Side-chain changes in a minibinder against an Enterococcus Knr4/Smi1-like domain-containing protein

Target sequence: MWKKLLKDIIREKKNYEELVNRGVTDNELSSLNEKSLTEFAFKFPVSFTDVLKEINGLEFNGTILYGTDEYLLDSDDGIKQRIYGLIEYNKIWYEVETNKQFIFLGESNISWFVYEKSSNMFCELDNPSGELIEKFNTIEELLEKMLKNALE

Starting binder, 70 residues: MTLEEALEELFKAYDIIKARIFDRFQERLENLKSNSDEIIEKEFERYFKQLEKLREHHYGQVLKIIEEFQ

Here is the predicted structure of the unmutated complex.
């Protein structure tokens, strides 16, 4: 289950003094969906926003789960750790027209992790070729693959 | 498209990914709260491991392209 993998990642980050984002608030989710409706005519599925409630973005070993903001929201010491934002990075990926069939949820150095609008499925795509590597019926299956690769 | 052109495009794409790995590594080093040898060594280990995995992935893509042109 992806939550156990997330717990392992959080433990490793704490061992090396890294910050971990909190879960997203209802207000932050509302703002995200408002921006997404404006920029992409898209409302995030509840299955994905439930994930953001557990962790609002994450970076570990080059694997990145996008969040509502490109920086850590809870840093108390004024030092910002970059976490890539959902809106900002989808705007970047949308510079390539064929990418507009997806909503990008995360990446690694060798993959993109996306939601496919036409099928309501989740996909792993090759970074940089864009070739389909694997399809998943659920966000949980996608996250299991993503977080396993991050821990390896 | 020629084999040489396909390989050149692939190498350019991987150079971009390599630059992103380095940029994140630099940012992480600059934002460390502790300068202990152990933490610094861990950051270098993570950086080189990412490069090693990328190199393996890139090599697989090179072989795939060569095979497609045969």
């Amino acid at each position: 289950m992806w939550k156990k993998l997330l717990k392992d990642i959080i433990r490793e980050k704490k061992n090396y003094e890294e910050l971990v984002n909190r879960g997203v608030t209802d207000n932050e989710l509302s703002s995200l969906n408002e921006k997404s409706l404006t920029e992409f005519a898209f409302k995030f599925p509840v299955s994905f926003t439930d994930v953001l409630k557990e962790i609002n973005g994450l970076e570990f070993n080059g694997t990145i789960l996008y969040g509502t903001d490109e920086y850590l929201l809870d840093s108390d010491d004024g030092i910002k750790q970059r976490i890539y934002g959902l809106i900002e990075y989808n705007k970047i990926w949308y510079e390539v027209e064929t990418n507009k069939q997806f909503i990008f949820l995360g990446e690694s150095n060798i993959s993109w992790f996306v939601y496919e609008k036409s099928s309501n499925m989740f996909c792993e795509l090759d970074n940089p070729s864009g070739e389909l590597i694997e399809k998943f019926n659920t966000i949980e299956e996608l996250l299991e693959k993503m977080l396993k690769n991050a821990l390896e | 498209m020629t084999l040489e052109e396909a390989l050149e495009e692939l190498f350019k794409a991987y150079d971009i990914i390599k630059a992103r790995i380095f940029d994140r590594f630099q940012e992480r080093l600059e934002n460390l709260k502790s300068n202990s040898d152990e933490i610094i060594e861990k950051e270098f280990e993570r950086y080189f491991k990412q490069l090693e995995k990328l190199r393996e992935h890139h090599y697989g893509q090179v072989l795939k392209i060569i095979e497609e042109f045969q």

The binder met the target with two helices and their connecting loop. The site was largely acidic, with target E12, E17, E18, E59 and D77 toward the loop end and target D126 and E131 toward the other. Target N109, I110 and P128 offered uncharged surface.

Every effect on binding described here came from computation, as did the structures, and none was measured. Each candidate was built from the best design so far, called the reference, and compared with it. Residues belong to the binder unless marked as the target's.

1. Relative to the reference, E38->I + R46->I + K64->M made the predicted interaction much weaker. The changes removed helix 2 salt bridges from R46 to target E12 and E18 and from K64 to target E131. The candidate could not be placed reliably, so its new contacts were unknown.

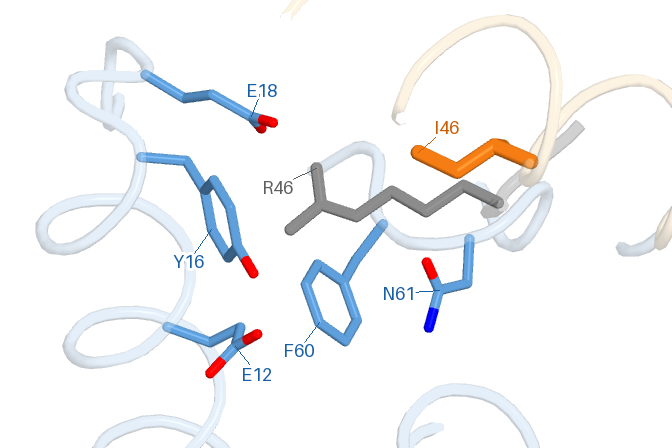
R46->I near target E12, Y16 and E18, with the old side chain gray, the new one orange and target residues blue. Here and below, any dashes link polar atoms that lie close in one sampled model; only those that persist from model to model count as bonds in the text.

2. For modelled binding, I17->M + R46->K + K64->F was very harmful. I17 in helix 1 had rested against target N109, N127 and P128. Lysine preserved the charge at position 46, whereas phenylalanine could not form K64's salt bridge. No dependable complex emerged to show which mattered.

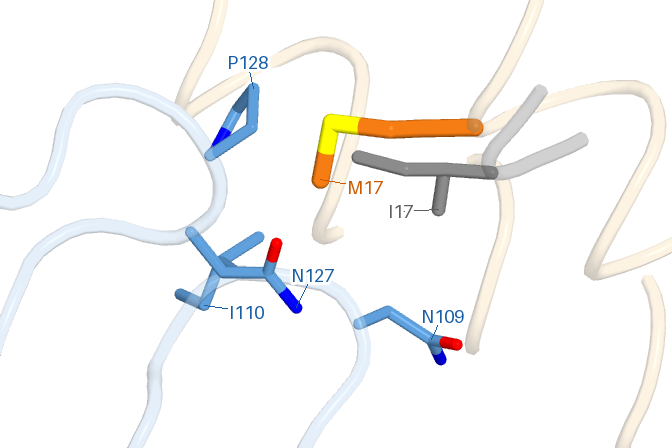
I17->M near target N109, N127 and P128.

3. The I17->L + E27->M + R28->I + Q50->F candidate was predicted to bind far less strongly than the reference. Hydrophobic groups replaced side chains that had paired with target R82 (E27), paired with target E18 and E59 (R28) and hydrogen-bonded to target N109 (Q50). These polar losses were a plausible cause, although the binder's position was uncertain.

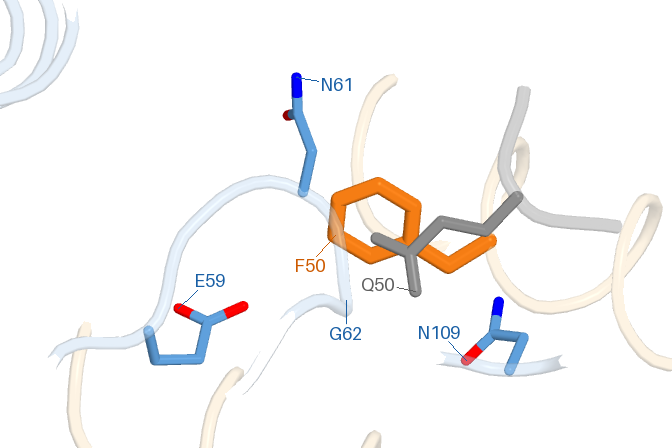
Q50->F near target N61 and N109.

4. R20->Q + K42->E + R46->H + K64->A was computed to be much weaker than the reference. All the replaced residues had been basic partners of target glutamates, including E107 and E12. The model settled on no clear arrangement, but a more negative binder probably suited this acidic site poorly.

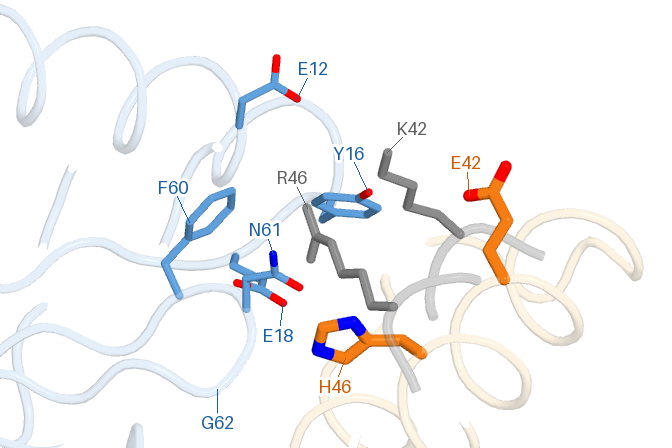
R46->H and K42->E near target E12, Y16 and E18.

5. The expected effect of A13->S + R24->D + R46->K + Q61->L was much weaker binding. A13 had lain against target P128, and R24 had hydrogen-bonded to target N109. A short, acidic aspartate may have been a poor substitute for R24, but the geometry was too uncertain to tell.

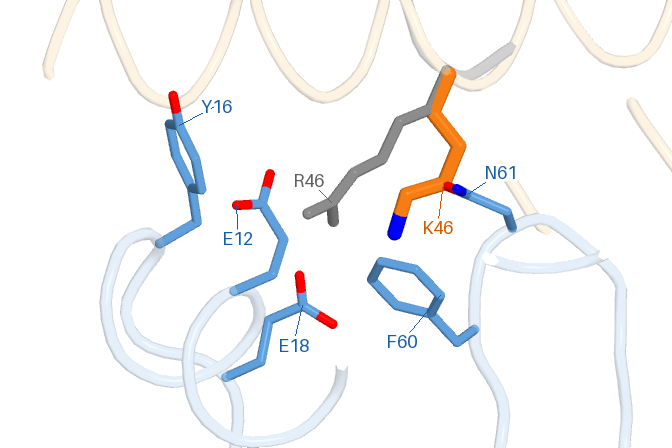
R46->K, overlaid on the earlier design's pose, near target E12, Y16 and E18.

6. Relative to the reference, I17->T + R28->E + K53->M greatly weakened the predicted interaction. E28 put a negative charge beside target E18 and E59, probably turning attraction into repulsion. T17 kept contact with target N109 but lost target N127 and P128, and M53 gave up a hydrogen bond to the backbone of target E152.

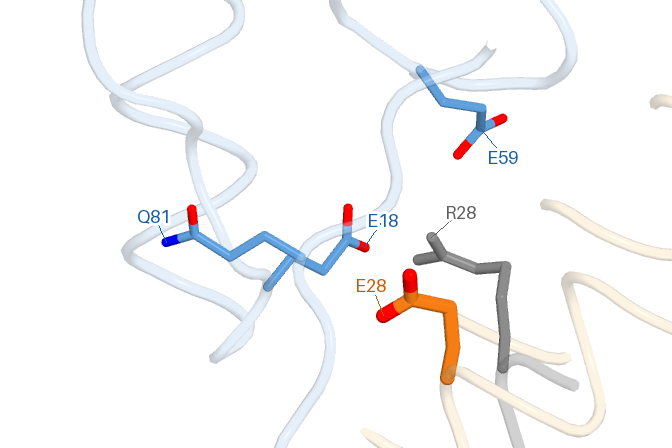
R28->E near target E18 and E59.

7. For predicted binding, R28->N + K33->R + Q61->F was essentially inconsequential. N28 lost the salt bridges to target E18 and E59. R33 stayed paired with target D77 and reached target L19, while F61 settled against target D126 and S129. Gains and losses may have cancelled, and the starting design remained the reference.

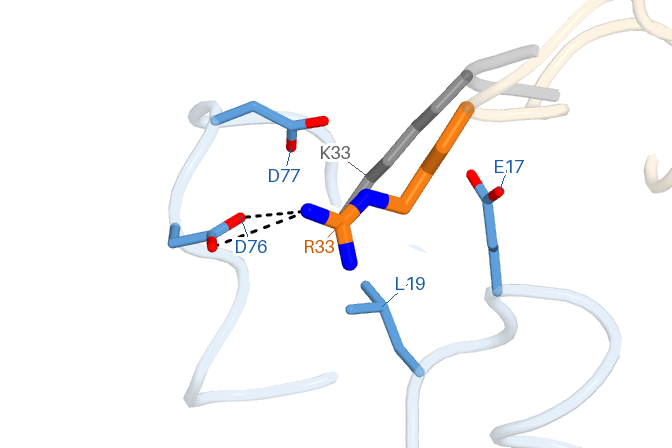
K33->R near target L19 and D77.

8. In the model, R24->G + K33->H + K53->R bound far less strongly than the reference. Glycine removed the side chain that had bonded to target N109 and may have destabilized helix 1. Histidine, mostly neutral, was unlikely to replace K33's salt bridge to target D77. No trustworthy placement was obtained.

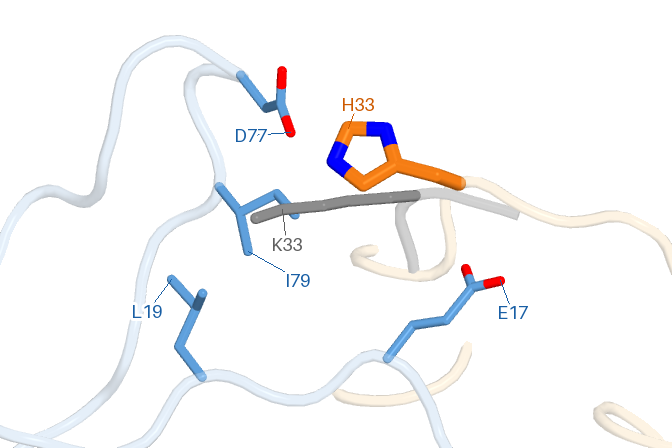
K33->H near target E17, D77 and I79.

9. Against the reference, K42->M + H57->Q + K64->V came out much weaker in the prediction. The lysines had paired with target E12 and E131, and H57 had touched target I110 while hydrogen-bonding to target D126. The new interface was undefined, leaving the individual costs unknown.

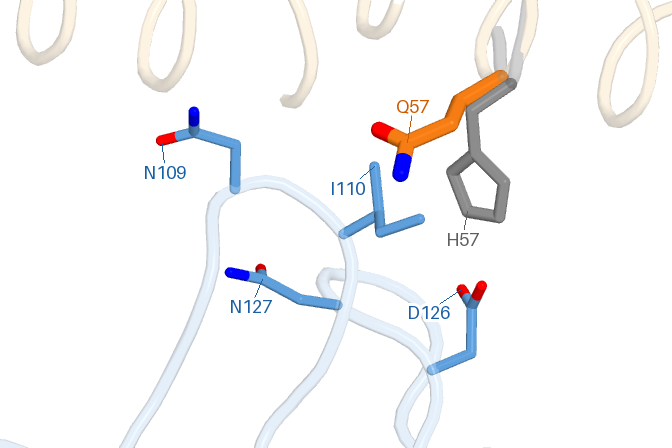
H57->Q, overlaid on the earlier design's pose, near target I110 and D126.

10. The predicted effect of S34->R + I39->F + H57->L was a large loss of binding. R34 gained a salt bridge to target E17, and F39 added contact with target Y16. However, L57 could not hydrogen-bond to target D126, and Y14 lost contact with target P128. Those losses may have dominated, though they did not clearly explain so large a drop.

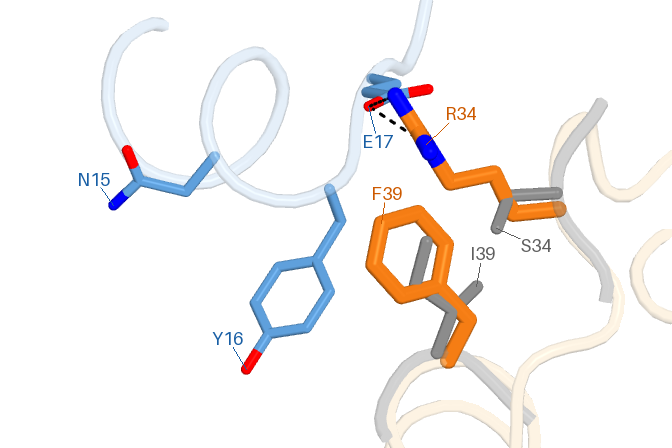
I39->F and S34->R near target Y16 and E17.

11. Relative to the reference, E43->H + L54->I + Q61->W made the predicted interaction stronger. H43 removed a negative charge beside target E18 and hydrogen-bonded to the backbone of target Y16, while I54 sat more firmly against target N109. Where Q61 had only grazed target D126, W61 hydrogen-bonded to it and extended over target S129 and E131. The loop also gained backbone hydrogen bonds to target E17. Reduced repulsion and broader packing probably both contributed, and this candidate became the reference.

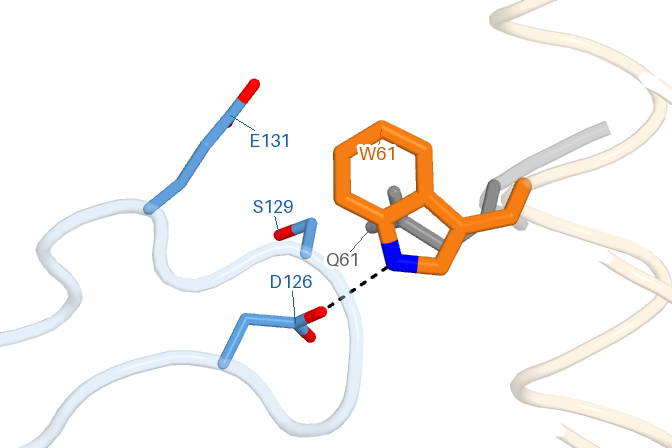
Q61->W near target D126, S129 and E131.

12. For modelled binding, E27->S + L32->V + H57->R was harmful. S27 lost a marginal contact with target K80 and R82, and the shorter V32 scarcely reached target E17. R57 stayed against target I110 and formed a salt bridge to target D126, so added charge pairing evidently did not guarantee a gain.

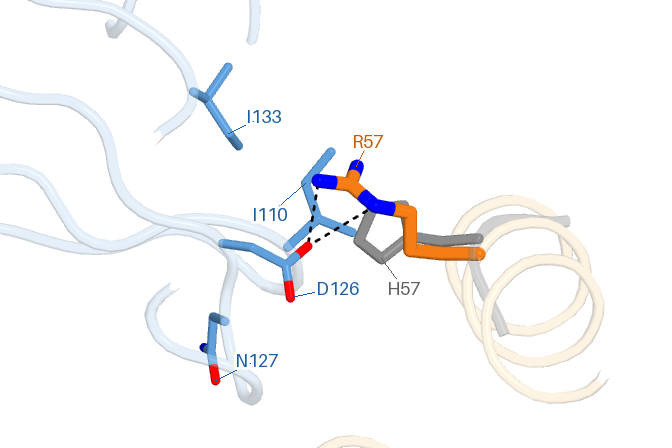
H57->R near target I110 and D126.

13. The R20->E + L32->G + S34->K candidate was predicted to bind less strongly than the reference. E20 traded the salt bridge to target E107 for one to target R82 and a hydrogen bond to target Y84. The loop lost its packing and hydrogen bonds at target E17, which may have mattered as much as the charge reversal.

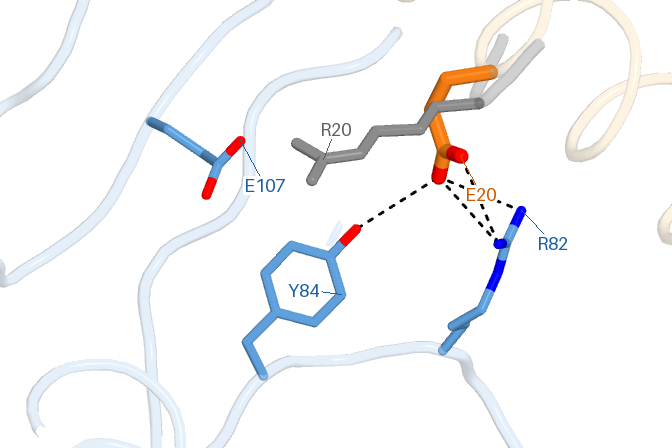
R20->E near target R82, Y84 and E107.

14. L10->F + R20->F + R46->K + Q50->A was computed to be far weaker than the reference. F20 could not retain the salt bridge to target E107, nor A50 the hydrogen bond to target N109. Either loss might have contributed, but the binder had no well-defined position.

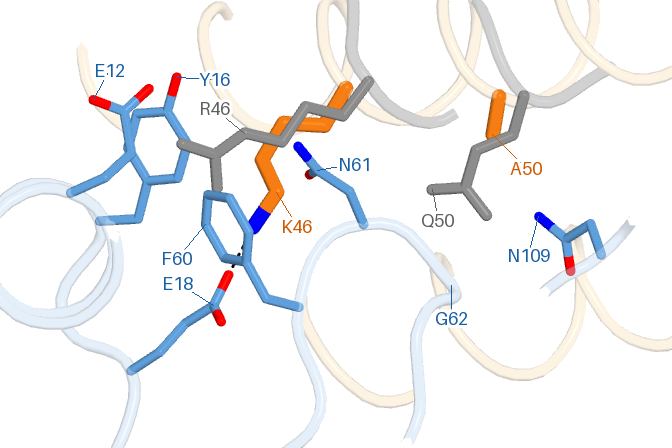
R46->K and Q50->A near target E18, N61 and N109.

15. K33->E + S34->T + E38->P was expected to leave binding about the same, and was not carried forward. E33 lost the salt bridge to target D77, but the loop's hydrogen bonds to target E17 survived, with threonine supplying a hydroxyl as serine had. Position 38 still only brushed target Y16. The lost salt bridge thus appeared dispensable here.

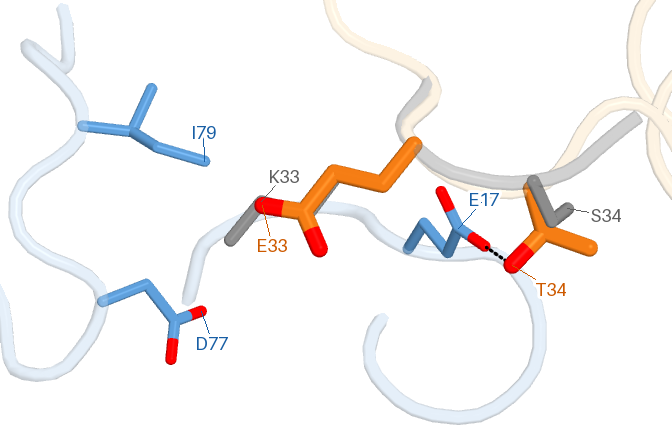
K33->E and S34->T near target E17 and D77.

16. Relative to the reference, R20->D + R28->H + N31->M + I54->S weakened the predicted interaction. The short D20 and S54 lost hold of target E107 and N109, respectively. H28 replaced the salt bridges to target E18 and E59 with hydrogen bonds, and contact from position 31 moved from target I79 to L19. Reduced charge pairing and packing were the likely costs.

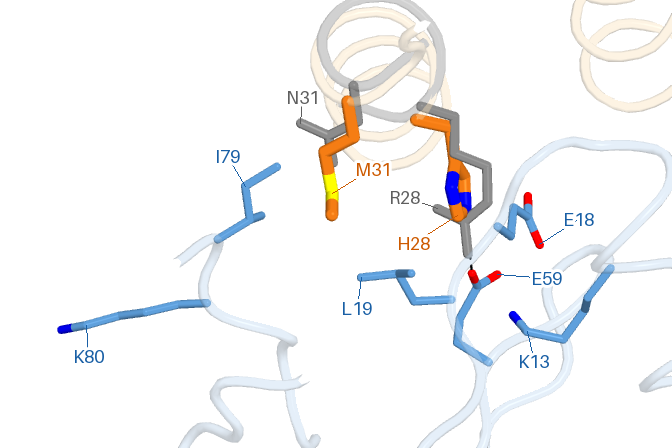
R28->H and N31->M near target E18, L19, E59 and I79.

17. For predicted binding, R28->K + K33->P + R46->M + I54->V was beneficial. K28 kept the salt bridges to target E18 and E59 without arginine's close approach to target K13. M46 gave up its predecessor's salt bridges but lay against target Y16, F60 and N61, a partly aromatic patch that plausibly suited a flexible nonpolar chain. P33 nestled against target E17 and I79, and V54 maintained contact with target N109. No change could be credited alone, and all were carried into the new reference.

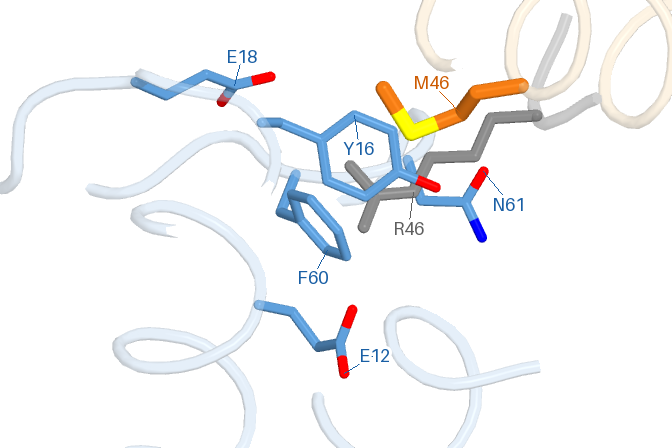
R46->M near target Y16, F60 and N61.

18. In the model, R24->E + P33->A + H57->F bound less strongly than the reference. R24 had paired with target E59, bonded to target N109 and leaned on target I64 and Y84. E24 hydrogen-bonded to that tyrosine but was probably repelled by target E59. A33 exchanged proline's packing for a backbone hydrogen bond to target E17, and F57 remained against target I110 without bonding to target D126.

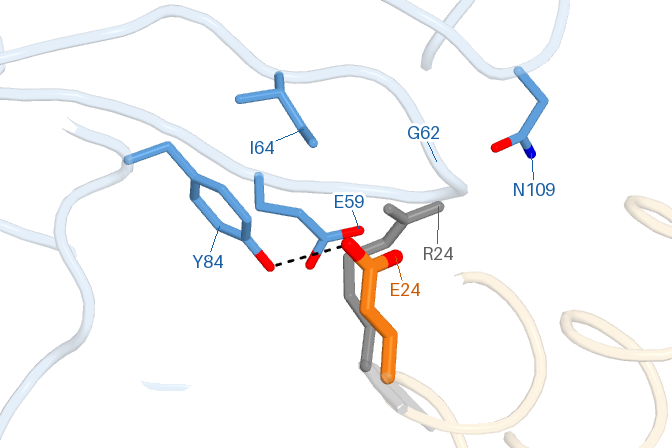
R24->E near target E59, Y84 and N109.

19. Against the reference, Y14->W + K28->R + Q50->K was predicted to be much weaker. W14 lost steady contact with target P128, R28 again approached the like charge of target K13, and both K50 and R24 lacked the earlier hydrogen bonds to target N109. Since arginine at 28 had served in earlier references, disruption of those bonds seemed the likelier cause.

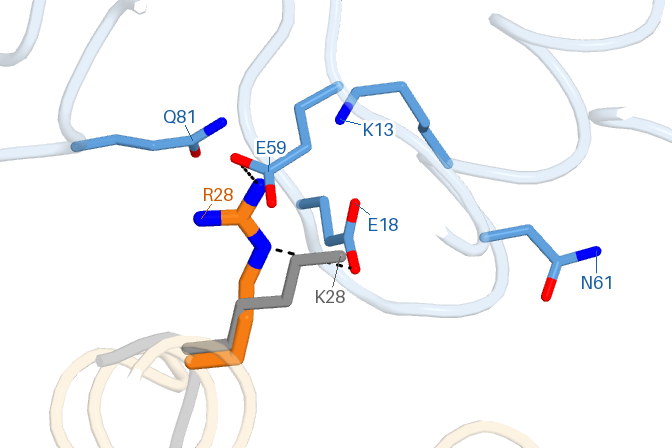
K28->R near target K13, E18 and E59.

The best design overall was candidate 17, which differed from the start by R28->K + K33->P + E43->H + R46->M + L54->V + Q61->W. It was predicted to bind more strongly than the starting design, with a confidently modelled interface.

Final binder: MTLEEALEELFKAYDIIKARIFDRFQEKLENLPSNSDEIIEKHFEMYFKQLEKVREHHYGWVLKIIEEFQ

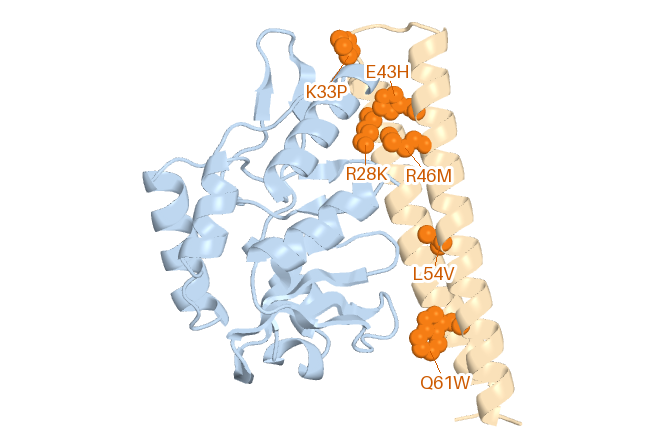
The final complex, with the target pale blue, the binder pale orange and side chains that differ from the start as orange spheres.

Because changes always came in groups, preferences at single positions remained inferences. On helix 1, the predictions favored positive side chains facing acidic partners: R20 at target E107, R24 at target E59, and K28 at target E18 and E59. They also favored packing by A13 and Y14 at target P128, and nonpolar I17, I21 and V54 around target N109, with R24 and Q50 supplying its hydrogen bonds.

In the loop, the preferred design held target E17 with proline at 33 and a small hydroxyl side chain at 34. On helix 2, the predictions favored histidine over glutamate at 43, methionine at 46 against target Y16 and F60, and rings able to hydrogen-bond to target D126 at 57 and 61. They disfavored combinations that put acids at 20, 24 or 28, replaced I17, Q50, H57 or K64, or stripped several salt bridges without compensating packing.